A binder to this site must accommodate a largely helical surface on which acidic, basic and nonpolar side chains lie close together. The target is the excreted virulence factor EspC of Actinomycetes, possibly a single domain of it, and the binder is an antibody Fv. All structures and binding outcomes here are computed predictions, with no measurements behind them.

Target sequence: MSRASSLAAAADYLSEAVRGLAGAARLLDHAGVLGGADSARDLHGRAESLHTDISLAASVAHRAERPEFYDESGRWVGRTDGTEKS

Starting design: VH: QVQLVQSGAEVKKPGSSVKVSCKASGGTLSGKSVHWVRQAPGQGLEWMGIIRIGKDTKYYNQRFKGRVTITADESTSTAYMELSSLRSEDTAVYYCARVSDGSEAIIILNVWGQGTLVTVSS VL: DIVMTQTPLSLSVTPGQPASISCRSSQSLLTHSGYNRLHWYLQKPGQSPQLLIYEASNRASGVPDRFSGSGSGTDFTLKISRVEAEDVGVYYCMQTRPFPFTFGQGTKLEIK

Predicted starting complex, target first:
């Protein structure tokens, strides 16, 4: 598994963590466990931040692994449709 | 419940730049991501890029070849998108979008600004 | 970049009749966690896009149950069991697996 693929997979698992924490916060609010709900929201925010960081790192790694799609300045010059609308 | 309010419509000449603002109200942008999407008249949606607020981490759709700059001011809860070297093809409605607070599906754009029409004409 | 292909591009439906829109991706949108990074949006005339379906099959909050999504991997379908006048607009599928995120071309739904 390449570096870009590993980072993408890690981001996938982080999105599961975010999902679980959002659900926990809602249920703890419903149950009136306000301290627990606040803790779950804090963890949700931190997991969300990490997911974003790892997702962006995956995209950067993909650029590095496929340099043929980029010029020396880092601008996209990619495949035959690299100057076309996708 | 967070809302995104964008700056007003703009008319620009080819070769100039435009900077569209996107302000969060009823919530904060701190630690969140803001995406930019545009739509040319009668055309589909086109994703332009993302910024993660607070770390200044960014990714741009390479189709814009370095013409897009996305920034944010965390203290005012405002994100910005600047498009330089404008062409007539850049005439479009520009949207900012993000995930709602506490959303279980964090890569889902379920909060959208009202859109900003940018017209590029001679 | 992942290419998203919608069919049909235009659809004219008699009120009360069903509608079906297909979206195909050039690469699998199924994650290691078993979730599809495919979402459906409706853009009503003069409005911003609004989320209808996320992760292929989950209805967003406030979306009527006549809307349903199905599919996995590269083939996805949005169905409207009985089209109503307020369903008029352009439907987009969107993938959010790799950057850059990409949309289908849109399917314009009109009432006959």

Binder residues carry the prefix H: or L: for the heavy or light chain, and target residues have no prefix. Numbering is sequential along each chain and follows no antibody scheme. Each mutant is made from the running best, initially the starting design.

## Mutant 1: H:Y59L

H:Y59, in CDR-H2, lies against target L56 and S59. The sequence containing H:Y59L is predicted to bind about as tightly as the running best and is not carried forward. Its pose is too uncertain to assign contacts, but the tie suggests that another large nonpolar side chain can stand in for the ring.

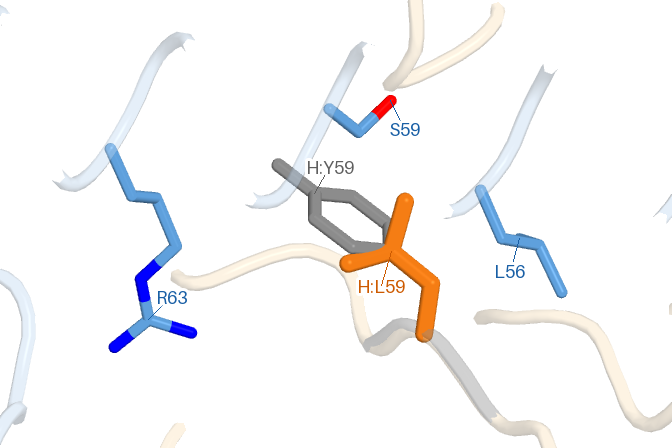
H:Y59L, laid onto the earlier pose, with the old side chain in gray, the new one in orange and target L56, S59 and R63 in blue. The close-ups each come from a single predicted structure, whose polar contacts are dashed; some don't hold up in repeat predictions, and the text doesn't count them.

## Mutant 2: H:K32F/H:Y59S

These replacements exchange the CDR-H1 lysine that forms a salt bridge with E48 and the tyrosine beside L56 and S59. With H:K32F/H:Y59S on the binder, predicted binding is down against the running best. No reliable pose emerges. Loss of the charge pair or of nonpolar contact with L56 could be responsible, and the two cannot be separated.

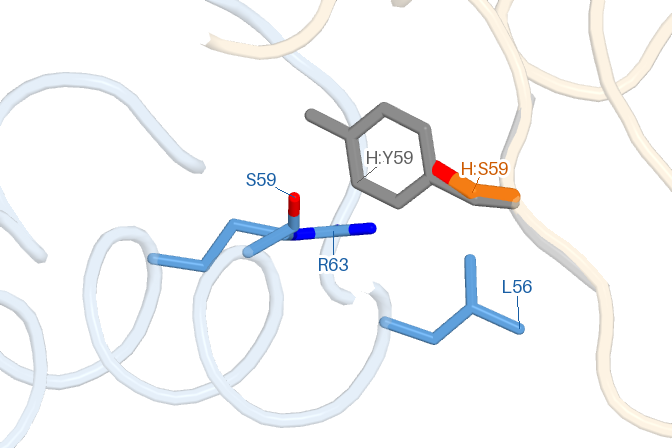
H:Y59S, laid onto the earlier pose, with target L56, S59 and R63.

## Mutant 3: H:K32D/H:Y59N

Here the lysine paired with E48 becomes aspartate, and the tyrosine against L56 and S59 becomes asparagine. The H:K32D/H:Y59N mutant looks, in prediction, like a worse binder than the running best. Its placement is unresolved. Aspartate may repel E48 and asparagine may cover L56 poorly, but neither replacement is tested alone.

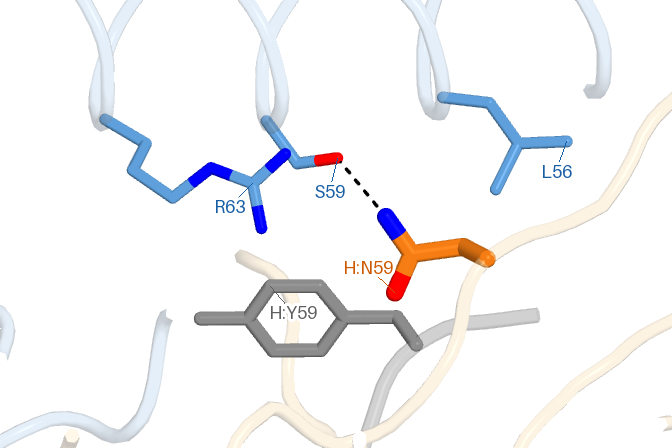
H:Y59N with target L56, S59 and R63.

## Mutant 4: H:G102S

H:G102, in CDR-H3, only grazes A22, R26 and H44. Modelled against the target, H:G102S is a regression from the running best. The new contacts cannot be established. The loop may need a backbone conformation that favors glycine, or it may lack room for a side chain.

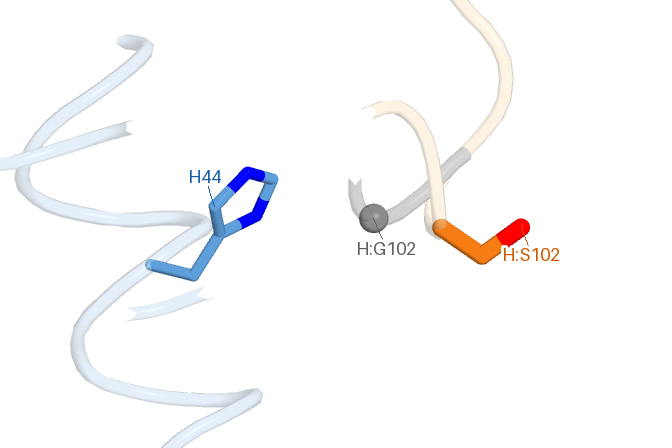
H:G102S with target H44.

## Mutant 5: H:R52L/H:I106R

H:R52, in CDR-H2, rests against S49, T52 and D53, with a hydrogen bond to S49 and a salt bridge to D53. H:I106, in CDR-H3, contacts V18, E48 and H51. The sequence containing H:R52L/H:I106R is predicted to bind more loosely than the running best. It yields no dependable pose. Leucine cannot make the polar bonds of H:R52, and the new arginine brings a long, charged side chain toward V18, so either could account for the loss.

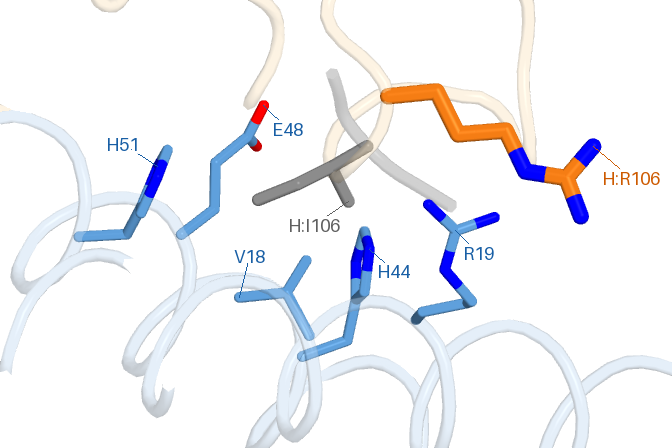
H:I106R with target V18, R19, H44, E48 and H51.

## Mutant 6: L:R37Y

L:R37, in CDR-L1, hydrogen-bonds to S15 but sits near the like charge of R19. With L:R37Y on the binder, predicted binding is essentially flat, and the running best stays. Tyrosine keeps the bond to S15 and removes the charge conflict. Elsewhere, H:E104 trades close contact with R19 for R26, and L:H32 loses its backbone hydrogen bond to D12. These gains and losses may cancel.

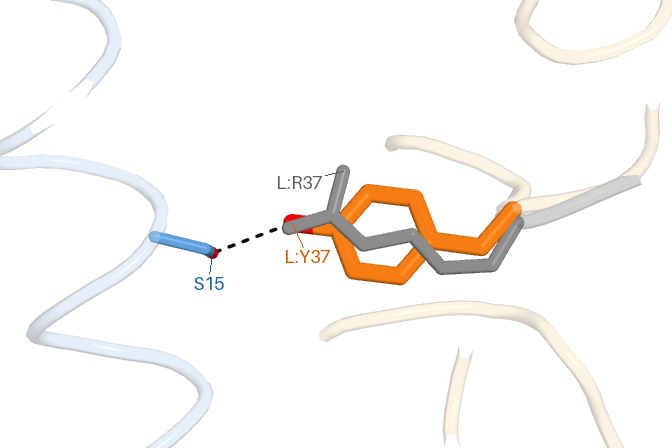
L:R37Y with target S15, the old binder laid onto the new pose.

## Mutant 7: H:G102D

This replacement puts aspartate at the CDR-H3 glycine that lightly contacts A22, R26 and H44. The H:G102D mutant is modelled as a worse binder than the running best. Its pose is uncertain, leaving no evidence of pairing with R26. Since serine also lowers predicted binding, the loss of glycine is a likelier cause than the added charge.

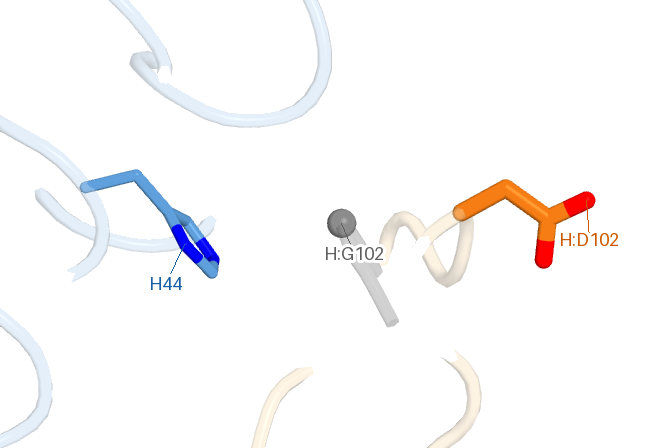
H:G102D with target H44.

## Mutant 8: H:S33Y

H:S33, in CDR-H1, makes only marginal contact with T52. Against the target, H:S33Y is a predicted improvement and becomes the running best.

The tyrosine lies against S49 and T52 and hydrogen-bonds to D53 and the backbone of S49. H:Y59 gains contact with V60, as does framework residue H:Q62 with R63. Meanwhile H:R52 gives up its packing against S49 and T52, and the salt bridge between H:K32 and E48 is lost. The likely benefit is reach: the ring covers helix surface that serine cannot, while still offering a hydroxyl to polar partners.

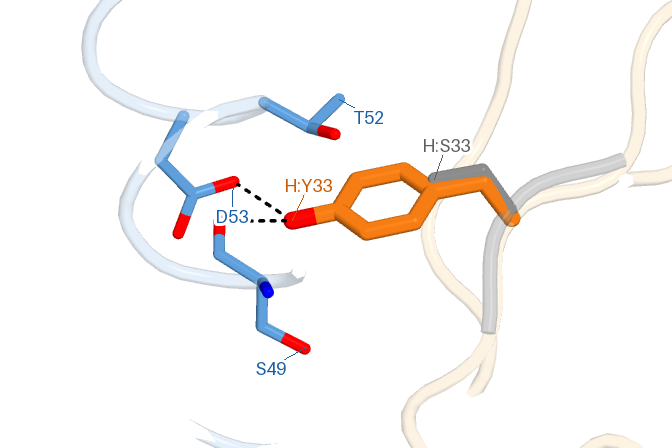
H:S33Y with target S49, T52 and D53, the old binder laid onto the new pose.

## Mutant 9: L:F99M

L:F99, in CDR-L3, covers S55, L56 and S59 and makes a backbone hydrogen bond to S59. The sequence containing L:F99M is predicted to bind far more loosely than the running best. The complex cannot be modelled with confidence. Methionine is also hydrophobic, so the size of the loss suggests that this patch needs the broad, rigid face of a ring.

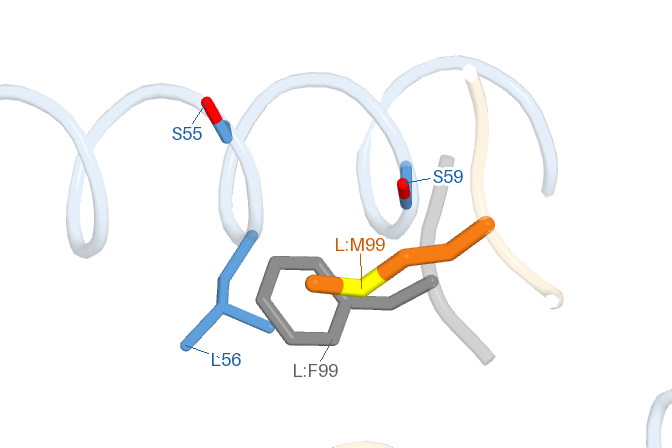
L:F99M with target S55, L56 and S59.

## Mutant 10: L:P100D

The next CDR-L3 residue, L:P100, just brushes R63. With L:P100D on the binder, computed binding is down against the running best. No trustworthy pose is available to show whether aspartate reaches R63. Proline restricts the backbone and may help to position L:F99, a role that an acid would not fill.

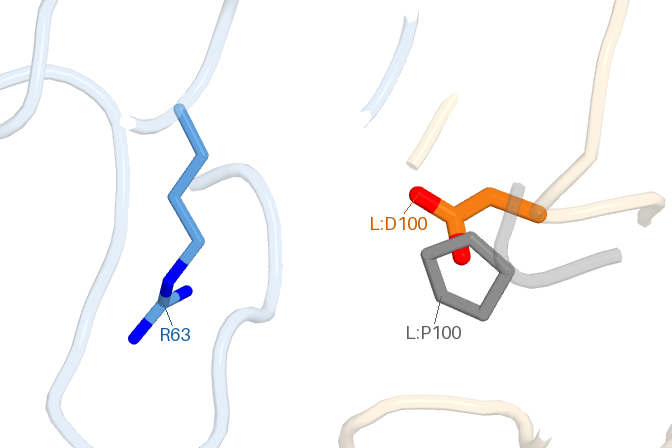
L:P100D with target R63.

## Mutant 11: H:S103W

H:S103, in CDR-H3, makes a backbone hydrogen bond to H44. The H:S103W mutant looks, by computation, like a far worse binder than the running best. Its contacts are undetermined. A backbone bond requires close approach, which the bulky indole plausibly prevents.

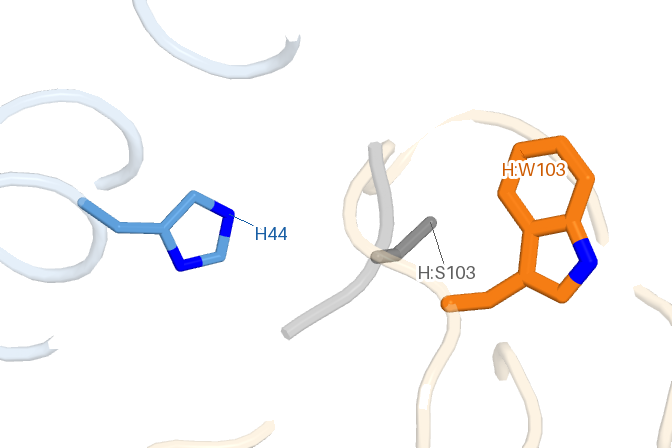
H:S103W with target H44.

## Mutant 12: H:V99P

H:V99, near the base of CDR-H3, has only glancing contact with E48. Modelled against the target, H:V99P is a large regression from the running best. There is no reliable pose, and so slight a contact does not explain the result. Proline removes a backbone hydrogen-bond donor and constrains the chain, which may distort the loop.

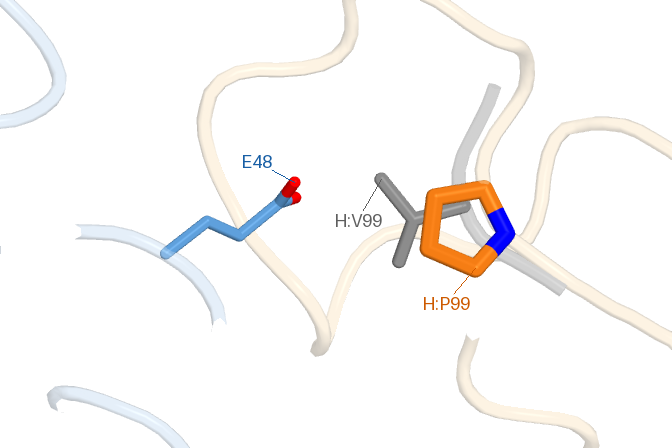
H:V99P, laid onto the earlier pose, with target E48.

## Mutant 13: H:I106V

In the running best, H:I106 of CDR-H3 sits against S15, V18 and H51. The sequence containing H:I106V is predicted to bind far more tightly and becomes the running best, retaining H:S33Y.

Valine touches the same residues, so the contacts do not explain the gain. One possibility is that the space is tight and a branched side chain shorter by one carbon fits with less strain. That would agree with the decline of the mutant carrying H:I106R, although it also altered H:R52.

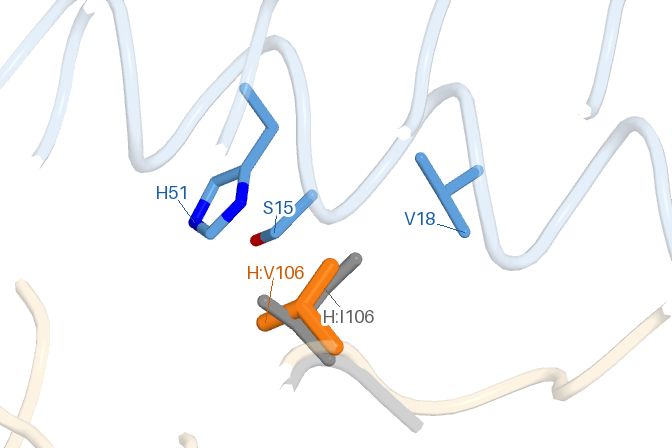
H:I106V with target S15, V18 and H51.

## Mutant 14: H:Y33I/H:T57S

H:Y33 covers S49 and T52 and hydrogen-bonds to D53 and the S49 backbone, while H:T57, in CDR-H2, scarcely reaches D53 and L56. With H:Y33I/H:T57S on the binder, predicted binding is sharply down against the running best.

Isoleucine retains only the T52 contact, and serine gains a hydrogen bond to D53. The pose shifts: H:R52 settles against S49, L:H32 leaves Y13, and L:F99 loses its backbone bond to S59. Given the earlier effect of H:S33Y alone, removal of the tyrosine probably contributes, but a cost from H:T57S cannot be excluded.

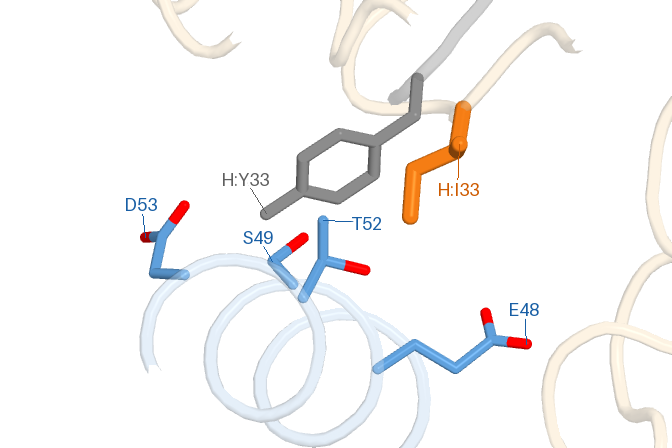
H:Y33I with target E48, S49, T52 and D53.

## Mutant 15: L:S33T/L:Y35R

In CDR-L1, L:S33 touches and hydrogen-bonds to E16, and L:Y35 lies against R19. The L:S33T/L:Y35R mutant looks, in prediction, like a better binder than the running best, and both replacements are carried forward.

Threonine keeps the interactions with E16 and adds contact with D12 and Y13. Arginine lies along E16 and R19 and forms a salt bridge with E16, despite the nearby positive charge of R19. L:H32 exchanges contact with Y13 for A8. The wider packing, the new charge pair or both may supply the gain.

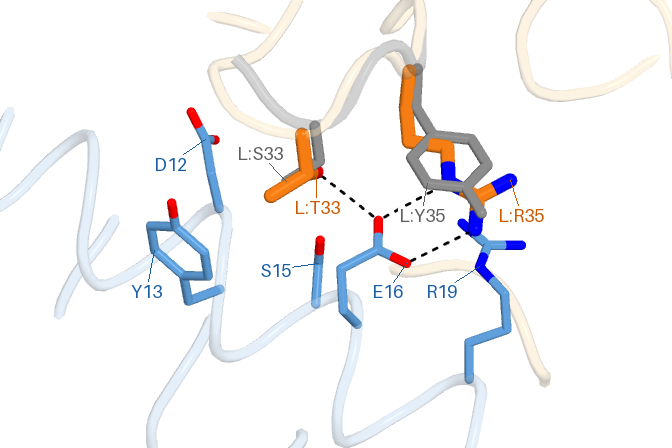
L:S33T/L:Y35R with target D12, Y13, S15, E16 and R19.

## Mutant 16: H:R52Y/H:I107V

H:R52 hydrogen-bonds to S49 and forms a salt bridge with D53, while H:I107, in CDR-H3, rests on H51. Against the target, H:R52Y/H:I107V is a predicted regression from the running best.

Tyrosine touches S49 but makes neither polar interaction, and valine hardly reaches H51. Contacts of H:Y59 with V60 and H:Q62 with G74 also disappear. Each replacement gives up an interaction, so either may contribute.

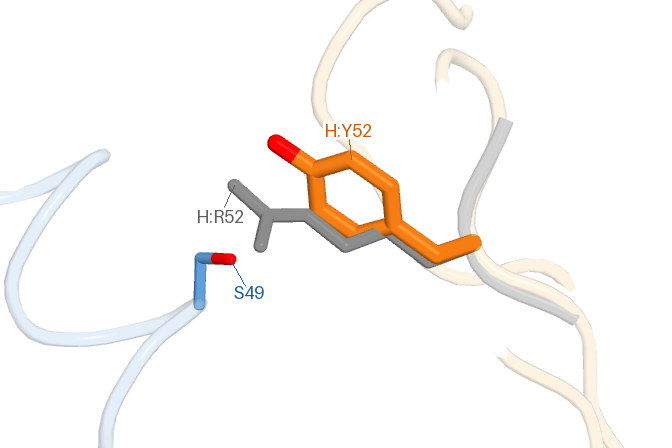
H:R52Y with target S49, the old binder laid onto the new pose.

## Final design

The best design overall is mutant 15, which carries H:S33Y/H:I106V/L:S33T/L:Y35R. It is predicted to bind far better than the starting design, and its interface is modelled with confidence.

Final sequence: VH: QVQLVQSGAEVKKPGSSVKVSCKASGGTLSGKYVHWVRQAPGQGLEWMGIIRIGKDTKYYNQRFKGRVTITADESTSTAYMELSSLRSEDTAVYYCARVSDGSEAVIILNVWGQGTLVTVSS VL: DIVMTQTPLSLSVTPGQPASISCRSSQSLLTHTGRNRLHWYLQKPGQSPQLLIYEASNRASGVPDRFSGSGSGTDFTLKISRVEAEDVGVYYCMQTRPFPFTFGQGTKLEIK

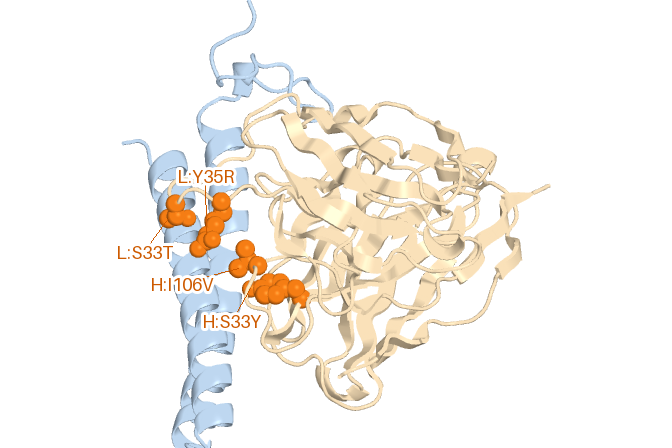
The final complex, with the target in pale blue, the binder in pale orange and the side chains that differ from the start as orange spheres.

## What the target favors

Along the target stretch from S49 to R63, the predictions favor aromatic coverage combined with polar bonds. Tyrosine at H:33 spans S49, T52 and D53, and phenylalanine at L:99 covers S55, L56 and S59, both preferences being supported by single replacements. Arginine at H:52 pairs with D53, although it is replaced only in double mutants. Position H:59, over L56, accepts leucine as well as tyrosine.

In CDR-H3, the predictions favor compact residues: valine at H:106 against S15, V18 and H51, and glycine at H:102 and serine at H:103 near H44. Shortening may not help everywhere, since isoleucine at H:107 reaches H51 better than valine does.

Around D12, E16 and R19, the favored light chain offers complementary charges. L:R37 and L:R97 pair with D12, L:R35 with E16, and L:E55 with R19, while L:H32 and L:T33 add packing and hydrogen bonds. The evidence for L:T33 and L:R35 applies to them jointly.

The predictions argue against giving up the rings at H:33 and L:99, adding bulk at H:102 or H:103, introducing proline at H:99, or exchanging the proline at L:100 for an acid. Several of these positions make little contact with the target, which suggests that residues shaping a loop need as much care as those forming the interface.